# Designing a minibinder against the copper chaperone PCu(A)C

The target is the copper chaperone PCu(A)C from Betaproteobacteria.

Target sequence: MAFPLRISLALAALTVSGATFAQSAKLGAIEVSDAWSRETPPTAAVGGGFMTLKNTGKTDDALVAIKADVSKTVELHTHIMEGGVARMRAVPKIPVAAGGSTELKPGSFHVMFIDLKAPLKPGTKIPATLVFEKAGEVKVDFLVEAFGARRTAPAHKH

Starting binder sequence: QKLSLEELQREAAKIRERVKEEGPEVELTQEEIEIARRFLRAVKRDPDIEEEVNRKLPNLVGEVYTLLDIFGDFLEEEQ

The two are predicted to dock like this:
Amino acid sequence: MAFPLRISLALAALTVSGATFAQSAKLGAIEVSDAWSRETPPTAAVGGGFMTLKNTGKTDDALVAIKADVSKTVELHTHIMEGGVARMRAVPKIPVAAGGSTELKPGSFHVMFIDLKAPLKPGTKIPATLVFEKAGEVKVDFLVEAFGARRTAPAHKH
Amino acid sequence: QKLSLEELQREAAKIRERVKEEGPEVELTQEEIEIARRFLRAVKRDPDIEEEVNRKLPNLVGEVYTLLDIFGDFLEEEQ
């Protein structure tokens, strides 16, 4: 007597296929995209983190903290250029206005991983939790890229 | 005015040392940022040059990339 077939169907519910884009995430009206960092030499004590934040909602929000284990401290910074002089300054939050977007990129707002526990190696990921003032917490991975990746301006040779 | 690769390397190394010594309150002039950009462009033009610089001054190229990520301006114009 063959058991013909009772196909037990399992609903194979599974899959999590969405996890493959860890550099991007969505949390309510907040969309995070293209999270990346840069490799560091063995002597570096700090690393940078960059990403794009979009707010598709009607209420202003802000990134207020990032949690990550790659460094002792994680801070939010801005780039200041005044009178031909550049400096960096820690900020308590990075605004993401309703309907707008904010880029964290070299020479602008950025994440600082301060007192790195080990050098950042290209091709690896930095797991992080982003904390938004209104939207809450969302996890992303910063992809560590090689030196020279993501230059900001067209090459200009003399 | 053009600086030779060796001059760019020396000036970039001086900038790196000042950043290390002064820490997060350091201020960089537009000229210092431009020197750092010129250094990276010269080094990336030729893999043999990059290899030689990395041999003579380990970590300088990577440290200058980090410096430009933080203090650089993103305007494309030089001078």
């Amino acid at each position: 007597m063959a058991f013909p077939l009772r196909i037990s169907l399992a609903l194979a519910a599974l899959t999590v296929s969405g996890a493959t884009f860890a550099q991007s995430a969505k949390l309510g009206a907040i969309e995070v995209s293209d999270a990346w960092s840069r490799e560091t030499p063995p002597t570096a004590a700090v690393g940078g983190g960059f990403m794009t934040l979009k707010n598709t909602g009607k209420t202003d929000d802000a990134l207020v903290a990032i949690k990550a284990d790659v460094s002792k401290t994680v801070e939010l910074h801005t780039h200041i250029m005044e009178g031909g002089v550049a400096r960096m300054r820690a900020v308590p939050k990075i605004p993401v206005a309703a309907g707008g977007s904010t880029e964290l990129k070299p020479g602008s707002f950025h994440v600082m991983f301060i007192d790195l526990k080990a050098p950042l190696k290209p091709g690896t990921k930095i797991p992080a939790t982003l904390v938004f003032e209104k939207a809450g917490e969302v996890k992303v991975d910063f992809l560590v890229e090689a030196f020279g990746a993501r230059r900001t301006a067209p090459a200009h040779k003399h | 005015q053009k600086l030779s690769l060796e001059e760019l390397q020396r000036e970039a190394a001086k900038i790196r040392e000042r950043v290390k010594e002064e820490g997060p309150e350091v201020e960089l002039t537009q000229e210092e940022i431009e020197i750092a950009r010129r250094f990276l462009r010269a080094v990336k033009r030729d893999p043999d040059i990059e290899e030689e610089v990395n041999r003579k001054l380990p970590n300088l190229v990577g440290e200058v990339y980090t410096l430009l990520d933080i203090f650089g301006d993103f305007l494309e114009e030089e001078q």

Every structure and effect described here comes from computer modelling of the interface, not from measurement.

1. Each candidate alters the best binder so far, called the parent. In the starting binder, Gly62 grazes target Pro41 and Phe147, and Glu76 grazes target His156. Is p.Gly62Ala/p.Glu76Lys predicted to be affinity-enhancing, affinity-reducing or affinity-neutral? Result: Affinity-reducing. The model cannot place this candidate reliably, so no contacts explain the loss. Crowding at position 62 or the charge reversal at 76 could be responsible.

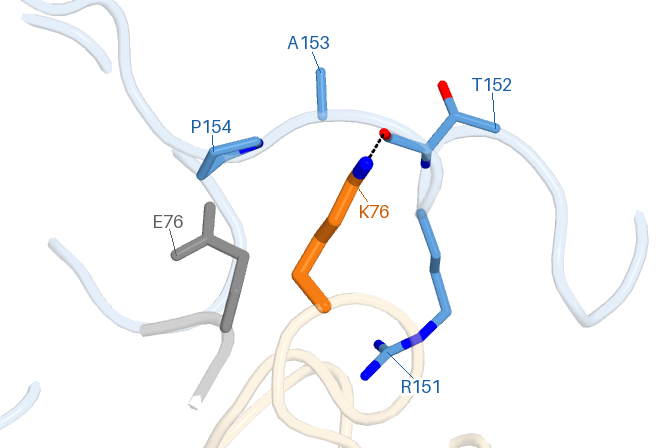
The change p.Glu76Lys with target Arg151, Thr152, Ala153 and Pro154; in close-ups the old side chain is gray, the new one orange and target residues blue. In every panel, a dashed line is a polar contact in that particular model; the text goes by what most predictions agree on, which may be fewer bonds.

2. Binder Asp69, in helix 4, forms a salt bridge with target Arg38, rests against Phe50 and shares a backbone hydrogen bond with Gly107. Binder Gly72 skims target His79 and Gly107. Is p.Asp69Leu/p.Gly72Tyr expected to bind worse? Result: Yes, far worse. No dependable binding arrangement emerges. Leucine cannot form the salt bridge and tyrosine may not fit the loop, but their effects cannot be separated.

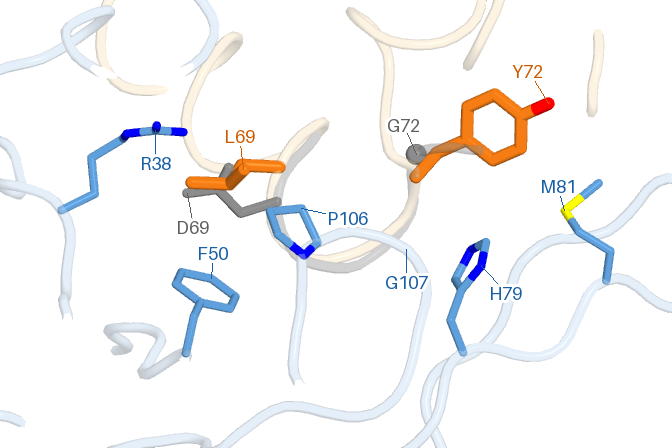
The changes p.Asp69Leu/p.Gly72Tyr with target Arg38, Phe50, His79 and Gly107.

3. Binder Gln30, in helix 2, touches target Met81 and pairs its backbone with that of Gly84, while binder Gly72 again lies near target His79 and Gly107. How does p.Gln30Pro/p.Gly72Arg fare against the parent in the prediction? Result: It fares far worse. Its position on the target is uncertain. Proline lacks a backbone NH and arginine is bulky, so either could disturb a close backbone approach.

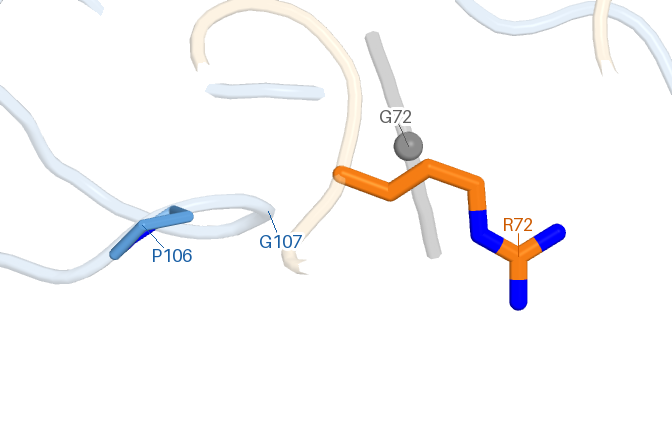
The change p.Gly72Arg with target Pro106 and Gly107.

4. Binder Lys44, in helix 2, has no lasting contact with the target. Is predicted binding preserved in p.Lys44Glu? Result: Preserved and improved, and this candidate becomes the parent. Glu44 forms a salt bridge with target Arg151, which now also meets binder Tyr65. The charge reversal probably turns a mild repulsion from that arginine into an attraction.

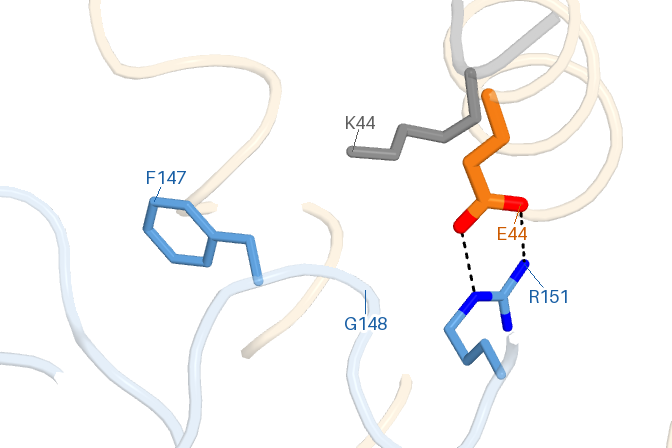
The change p.Lys44Glu with target Phe147, Gly148 and Arg151.

5. Binder Gly62, in helix 4, just reaches target Pro41 and Phe147, and Phe74, in the binder's tail, leans on target Pro106. True or false: would p.Gly62Ile/p.Phe74Asp outperform the parent in modelled binding? Result: False, it would underperform. Ile62 contacts target Thr40, Pro41 and Phe147, but Asp74 hardly reaches target Pro106, and binder Glu63 loses its hydrogen bond to target Thr43. The added bulk may shift the helix, and losing the aromatic ring may loosen the tail.

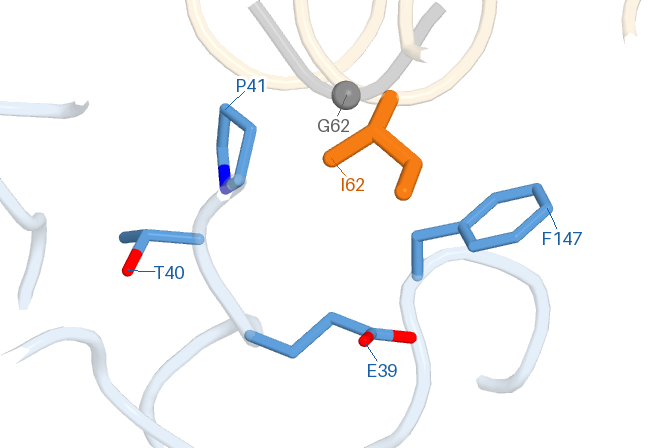
The change p.Gly62Ile with target Glu39, Thr40, Pro41 and Phe147.

6. Binder Gln30 bonds to the backbone of target Gly84. In the binder's loops, Asn59 lies against target Pro41 and Pro42, and Phe74 against target Pro106. Would swapping in p.Gln30Asn/p.Asn59Leu/p.Phe74His be a predicted upgrade? Result: No, a downgrade. Asn30 keeps the backbone bond, but Leu59 retains only target Pro42 and His74 makes no lasting contact. The bond from binder Glu63 to target Thr43 also disappears, so several small losses may add up.

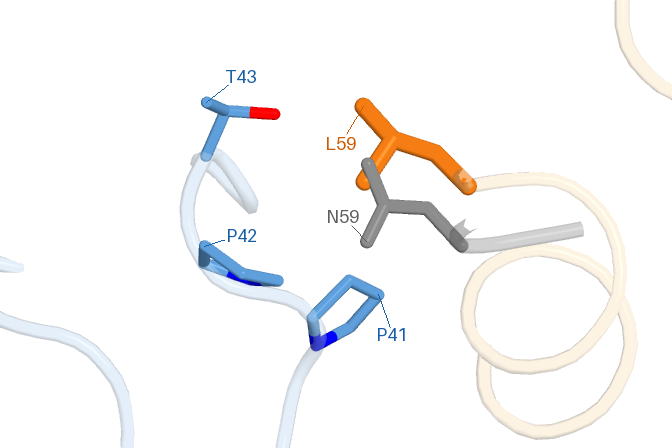
The change p.Asn59Leu with target Pro41, Pro42 and Thr43.

7. Binder Tyr65, in helix 4, nestles among target Arg38, Phe147, Gly148 and Arg151. Is p.Tyr65Glu computed to enhance affinity, reduce it or leave it alone? Result: It is affinity-reducing. This happens although Glu65 forms salt bridges with both arginines and a hydrogen bond to the backbone of Gly148. The broad aromatic face probably serves this patch better than a charge, which must shed water to pair.

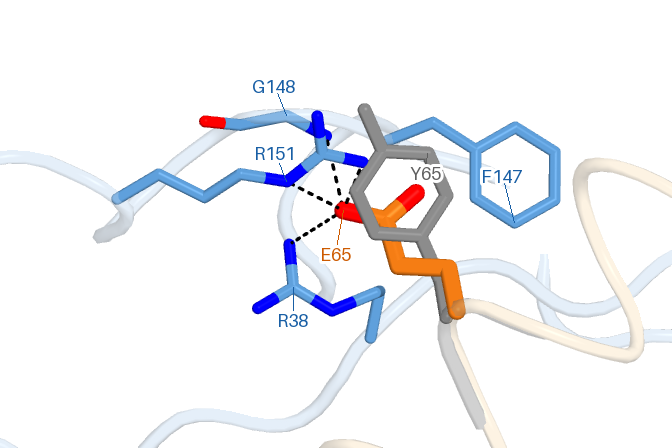
The change p.Tyr65Glu with target Arg38, Phe147, Gly148 and Arg151.

8. Binder Leu28, in a loop, pairs its backbone with target Ala86. Binder Phe71, in helix 4, lies against target Arg87 and Met88 and bonds through its backbone to His79. Is p.Leu28Val/p.Phe71Tyr expected to bind worse? Result: No, better, and both changes are carried forward. The new residues keep the same partners, while binder Tyr65 and Asp69 shed some contacts. The contacts therefore do not explain the gain.

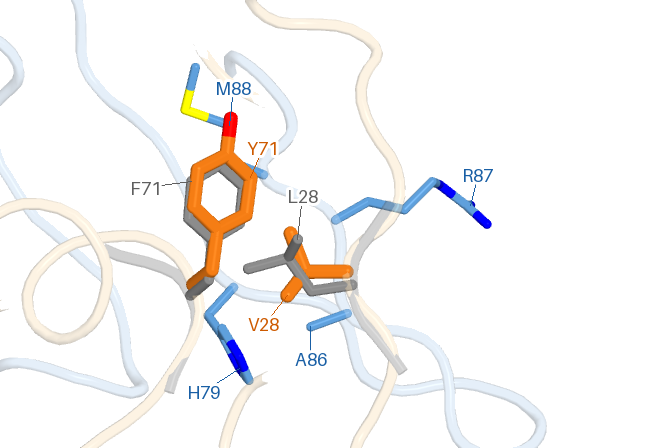
The changes p.Leu28Val/p.Phe71Tyr with target His79, Ala86, Arg87 and Met88.

9. In the binder's helix 4, Thr66 brushes target Thr40 and Val46, and Ile70 sits against target Met88 and Met112. How does p.Thr66Ile/p.Ile70Leu fare in the model compared with the parent? Result: It fares better and becomes the parent. Ile66 presses on target Arg38 and Thr40, Leu70 keeps both methionines, and binder Tyr65 regains target Arg151. Fuller nonpolar packing is a plausible reason, though neither change is tested alone.

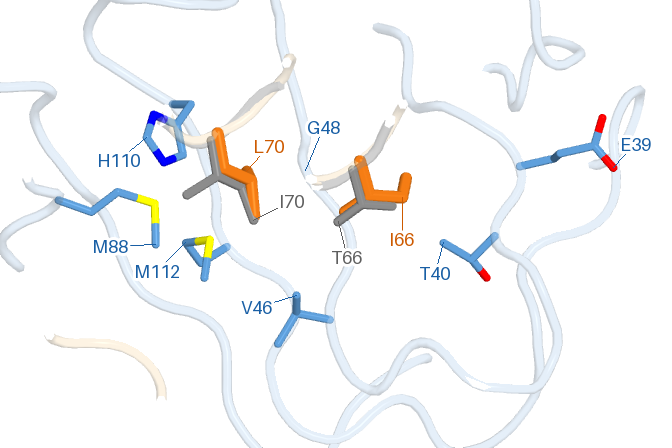
The changes p.Thr66Ile/p.Ile70Leu with target Thr40, Val46, Met88 and Met112.

10. Binder Gly62 lies near target Pro41 and Phe147, and binder Tyr65 contacts target Arg38, Phe147, Gly148 and Arg151. Glu78, in the binder's tail, has no regular partner. Is predicted binding preserved in p.Gly62Trp/p.Tyr65Trp/p.Glu78Gln? Result: No, it is greatly reduced. The model settles on no trustworthy complex. Tryptophans on neighbouring helical turns may be too large for this surface.

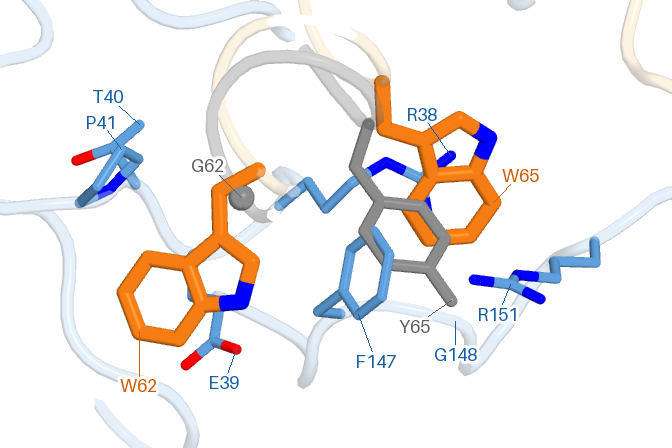
The changes p.Gly62Trp/p.Tyr65Trp with target Arg38, Pro41, Phe147 and Arg151.

11. Binder Thr29, in a loop, skims target Gly84 and Val85. Binder Tyr65 has the contacts just described, and binder Asp69 engages target Arg38 and Phe50. True or false: would p.Thr29His/p.Tyr65Asp/p.Asp69Glu outperform the parent in predicted binding? Result: False, it would underperform by a wide margin. His29 stays peripheral. Asp65 keeps target Phe147 and pairs with Arg151 but loses Arg38 and Gly148. Glu69 retains the salt bridge while extending to target Trp36 and Pro106. The missing ring and the longer acid may both spoil the fit.

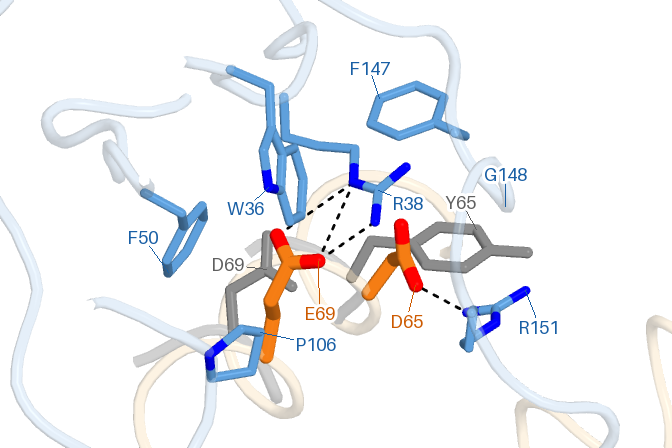
The changes p.Tyr65Asp/p.Asp69Glu with target Trp36, Arg38, Phe50, Phe147 and Arg151.

12. Binder Pro24, in a loop, just reaches target Met88, while binder Leu67 in helix 4 and Glu77 in the tail have no consistent target partners. Would swapping in p.Pro24Leu/p.Leu67Ile/p.Glu77Pro be an upgrade for modelled binding? Result: Yes, an upgrade, and all three changes are kept. Leu24 meets target Ile114, Ile67 stays out of contact, and Pro77 grazes target Thr152. Binder Phe74 and Leu75 gain packing with target Arg150 and Arg151, respectively. The new hydrophobic contact, a stiffer tail or both may account for the gain.

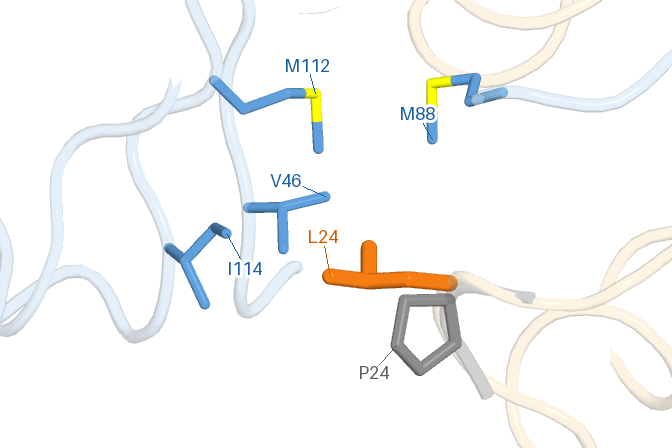
The change p.Pro24Leu with target Val46, Met88, Met112 and Ile114.

13. Binder Lys56, in helix 3, has no lasting target contact. Binder Phe74 lies among target Lys105, Pro106 and the stretch from Arg150 to Pro154, and binder Leu75 holds target Arg151 by packing and a backbone bond. Is p.Lys56Arg/p.Phe74Val/p.Leu75Asn predicted to be affinity-enhancing, affinity-reducing or affinity-neutral? Result: About affinity-neutral, so the parent stays. Arg56 finds no partner and Val74 keeps only target Arg151, but Asn75 hydrogen-bonds to target Arg150 and Thr152. These polar contacts may offset the lost aromatic packing.

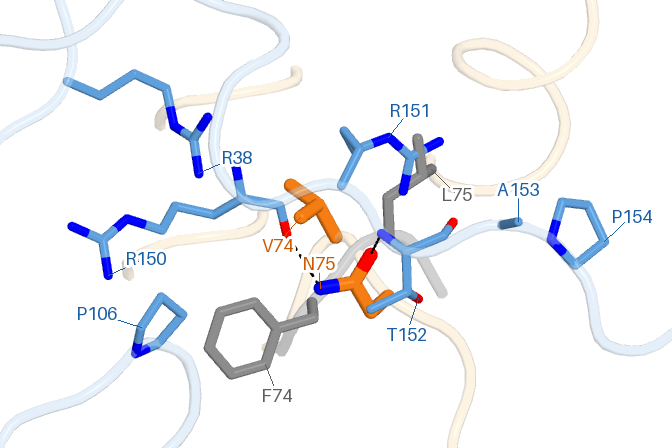
The changes p.Phe74Val/p.Leu75Asn with target Pro106 and Arg150 through Pro154.

14. Binder Glu44 and Asp69 form salt bridges with target Arg151 and Arg38, respectively, and binder Tyr65 covers target Arg38, Phe147 and Gly148. Is p.Glu44Tyr/p.Tyr65His/p.Asp69Leu expected to bind worse? Result: Yes, far worse. Tyr44 and Leu69 still touch their arginines but offer no opposite charge, and His65 keeps only target Phe147. Losing both salt bridges along with some ring packing is the likely cause.

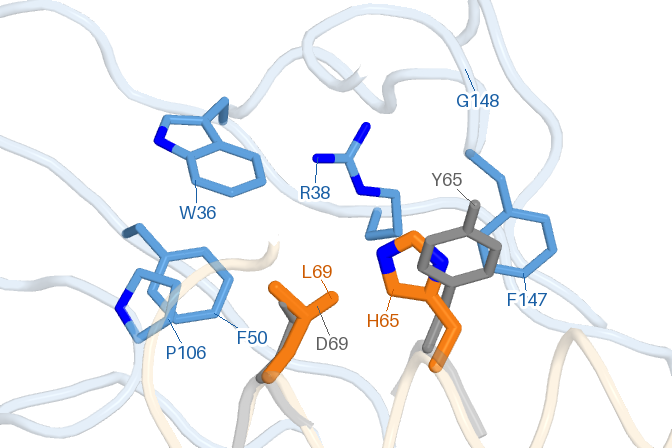
The changes p.Tyr65His/p.Asp69Leu with target Arg38, Phe50, Pro106 and Phe147.

15. Binder Asn59 rests along target Pro41, Pro42 and Thr43, and binder Asp69 pairs with target Arg38 beside Phe50. How is p.Asn59Asp/p.Asp69Glu predicted to fare against the parent? Result: It fares far worse. Asp59 gains a hydrogen bond to target Thr43 but loses Pro42. Glu69 keeps the salt bridge but trades target Phe50 for Pro106, and binder Gly72 loses its backbone bond to target Gly107. Length may matter as well as charge at position 69, although the change at 59 could share the blame.

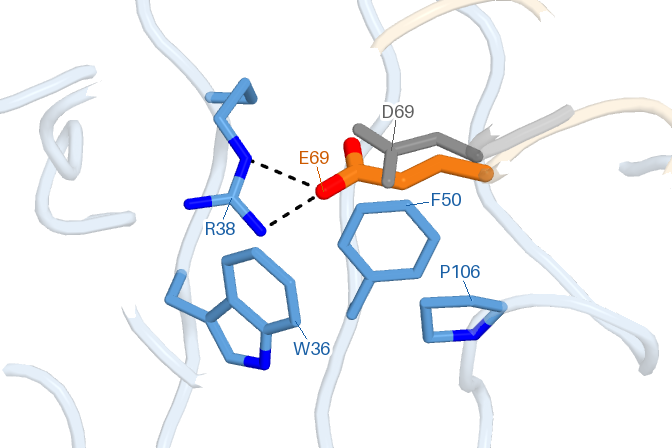
The change p.Asp69Glu with target Trp36, Arg38, Phe50 and Pro106.

16. Binder Val26, in a loop, makes only glancing contact with target Ala86 and Arg87. Is computed binding preserved in p.Val26Phe? Result: No, it is sharply reduced. Phe26 engages the target no more than valine does. Elsewhere some contacts appear, while binder Gln30 and Phe74 lose packing with target Gly84 and Arg150, respectively. These shifts do not clearly explain so large a drop; the ring may distort the binder's own loop.

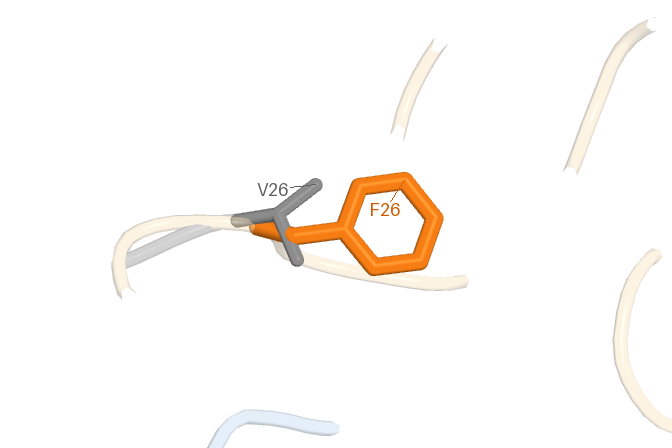
The change p.Val26Phe, with no target residue near enough to be drawn.

The best design is candidate 12, which is predicted to bind far better than the start and has a confidently modelled interface. It carries p.Pro24Leu/p.Leu28Val/p.Lys44Glu/p.Thr66Ile/p.Leu67Ile/p.Ile70Leu/p.Phe71Tyr/p.Glu77Pro.

Final binder sequence: QKLSLEELQREAAKIRERVKEEGLEVEVTQEEIEIARRFLRAVERDPDIEEEVNRKLPNLVGEVYIILDLYGDFLEPEQ

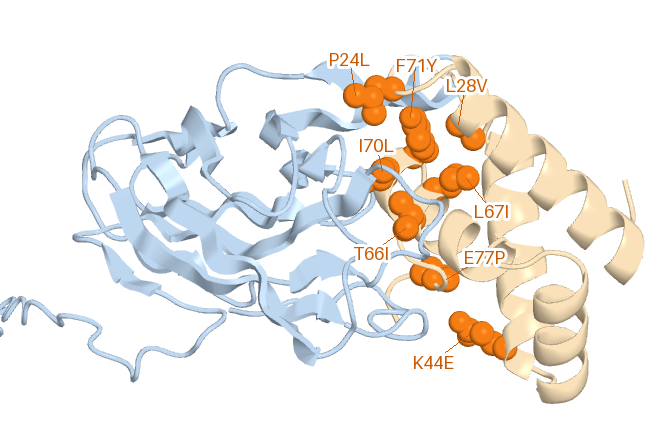
The whole final complex, with the target pale blue, the binder pale orange and side chains that differ from the start as orange spheres.

The predictions favor a binder whose helix 4 carries the centre of the interface. It offers tyrosine at 65 for target Arg38 and Phe147, a short acid at 69 for target Arg38 and Phe50, aliphatic side chains at 66 and 70 for target Thr40, Met88 and Met112, and an aromatic ring at 71 for target Arg87 and Met88.

Around that helix, they favor an acid at binder position 44 facing target Arg151, the only gain traced to a single change. The best design also places Leu24 on target Ile114 and Asn59 along target Pro41 to Thr43, with backbone bonds from binder positions 28 and 30 to target Ala86 and Gly84. Its tail follows the target's Arg151 loop through binder Phe74, Leu75 and Glu76, though valine at 74 together with asparagine at 75 does about as well.

The predictions disfavor glutamate at binder position 65 and phenylalanine at 26, each tested alone. Every candidate that replaces binder Asn59, Gly62, Asp69 or Gly72 also falls behind, although always alongside other changes. Here an added salt bridge or a larger side chain appears to be a poor trade when it removes the tyrosine at 65 or fills a place held by glycine.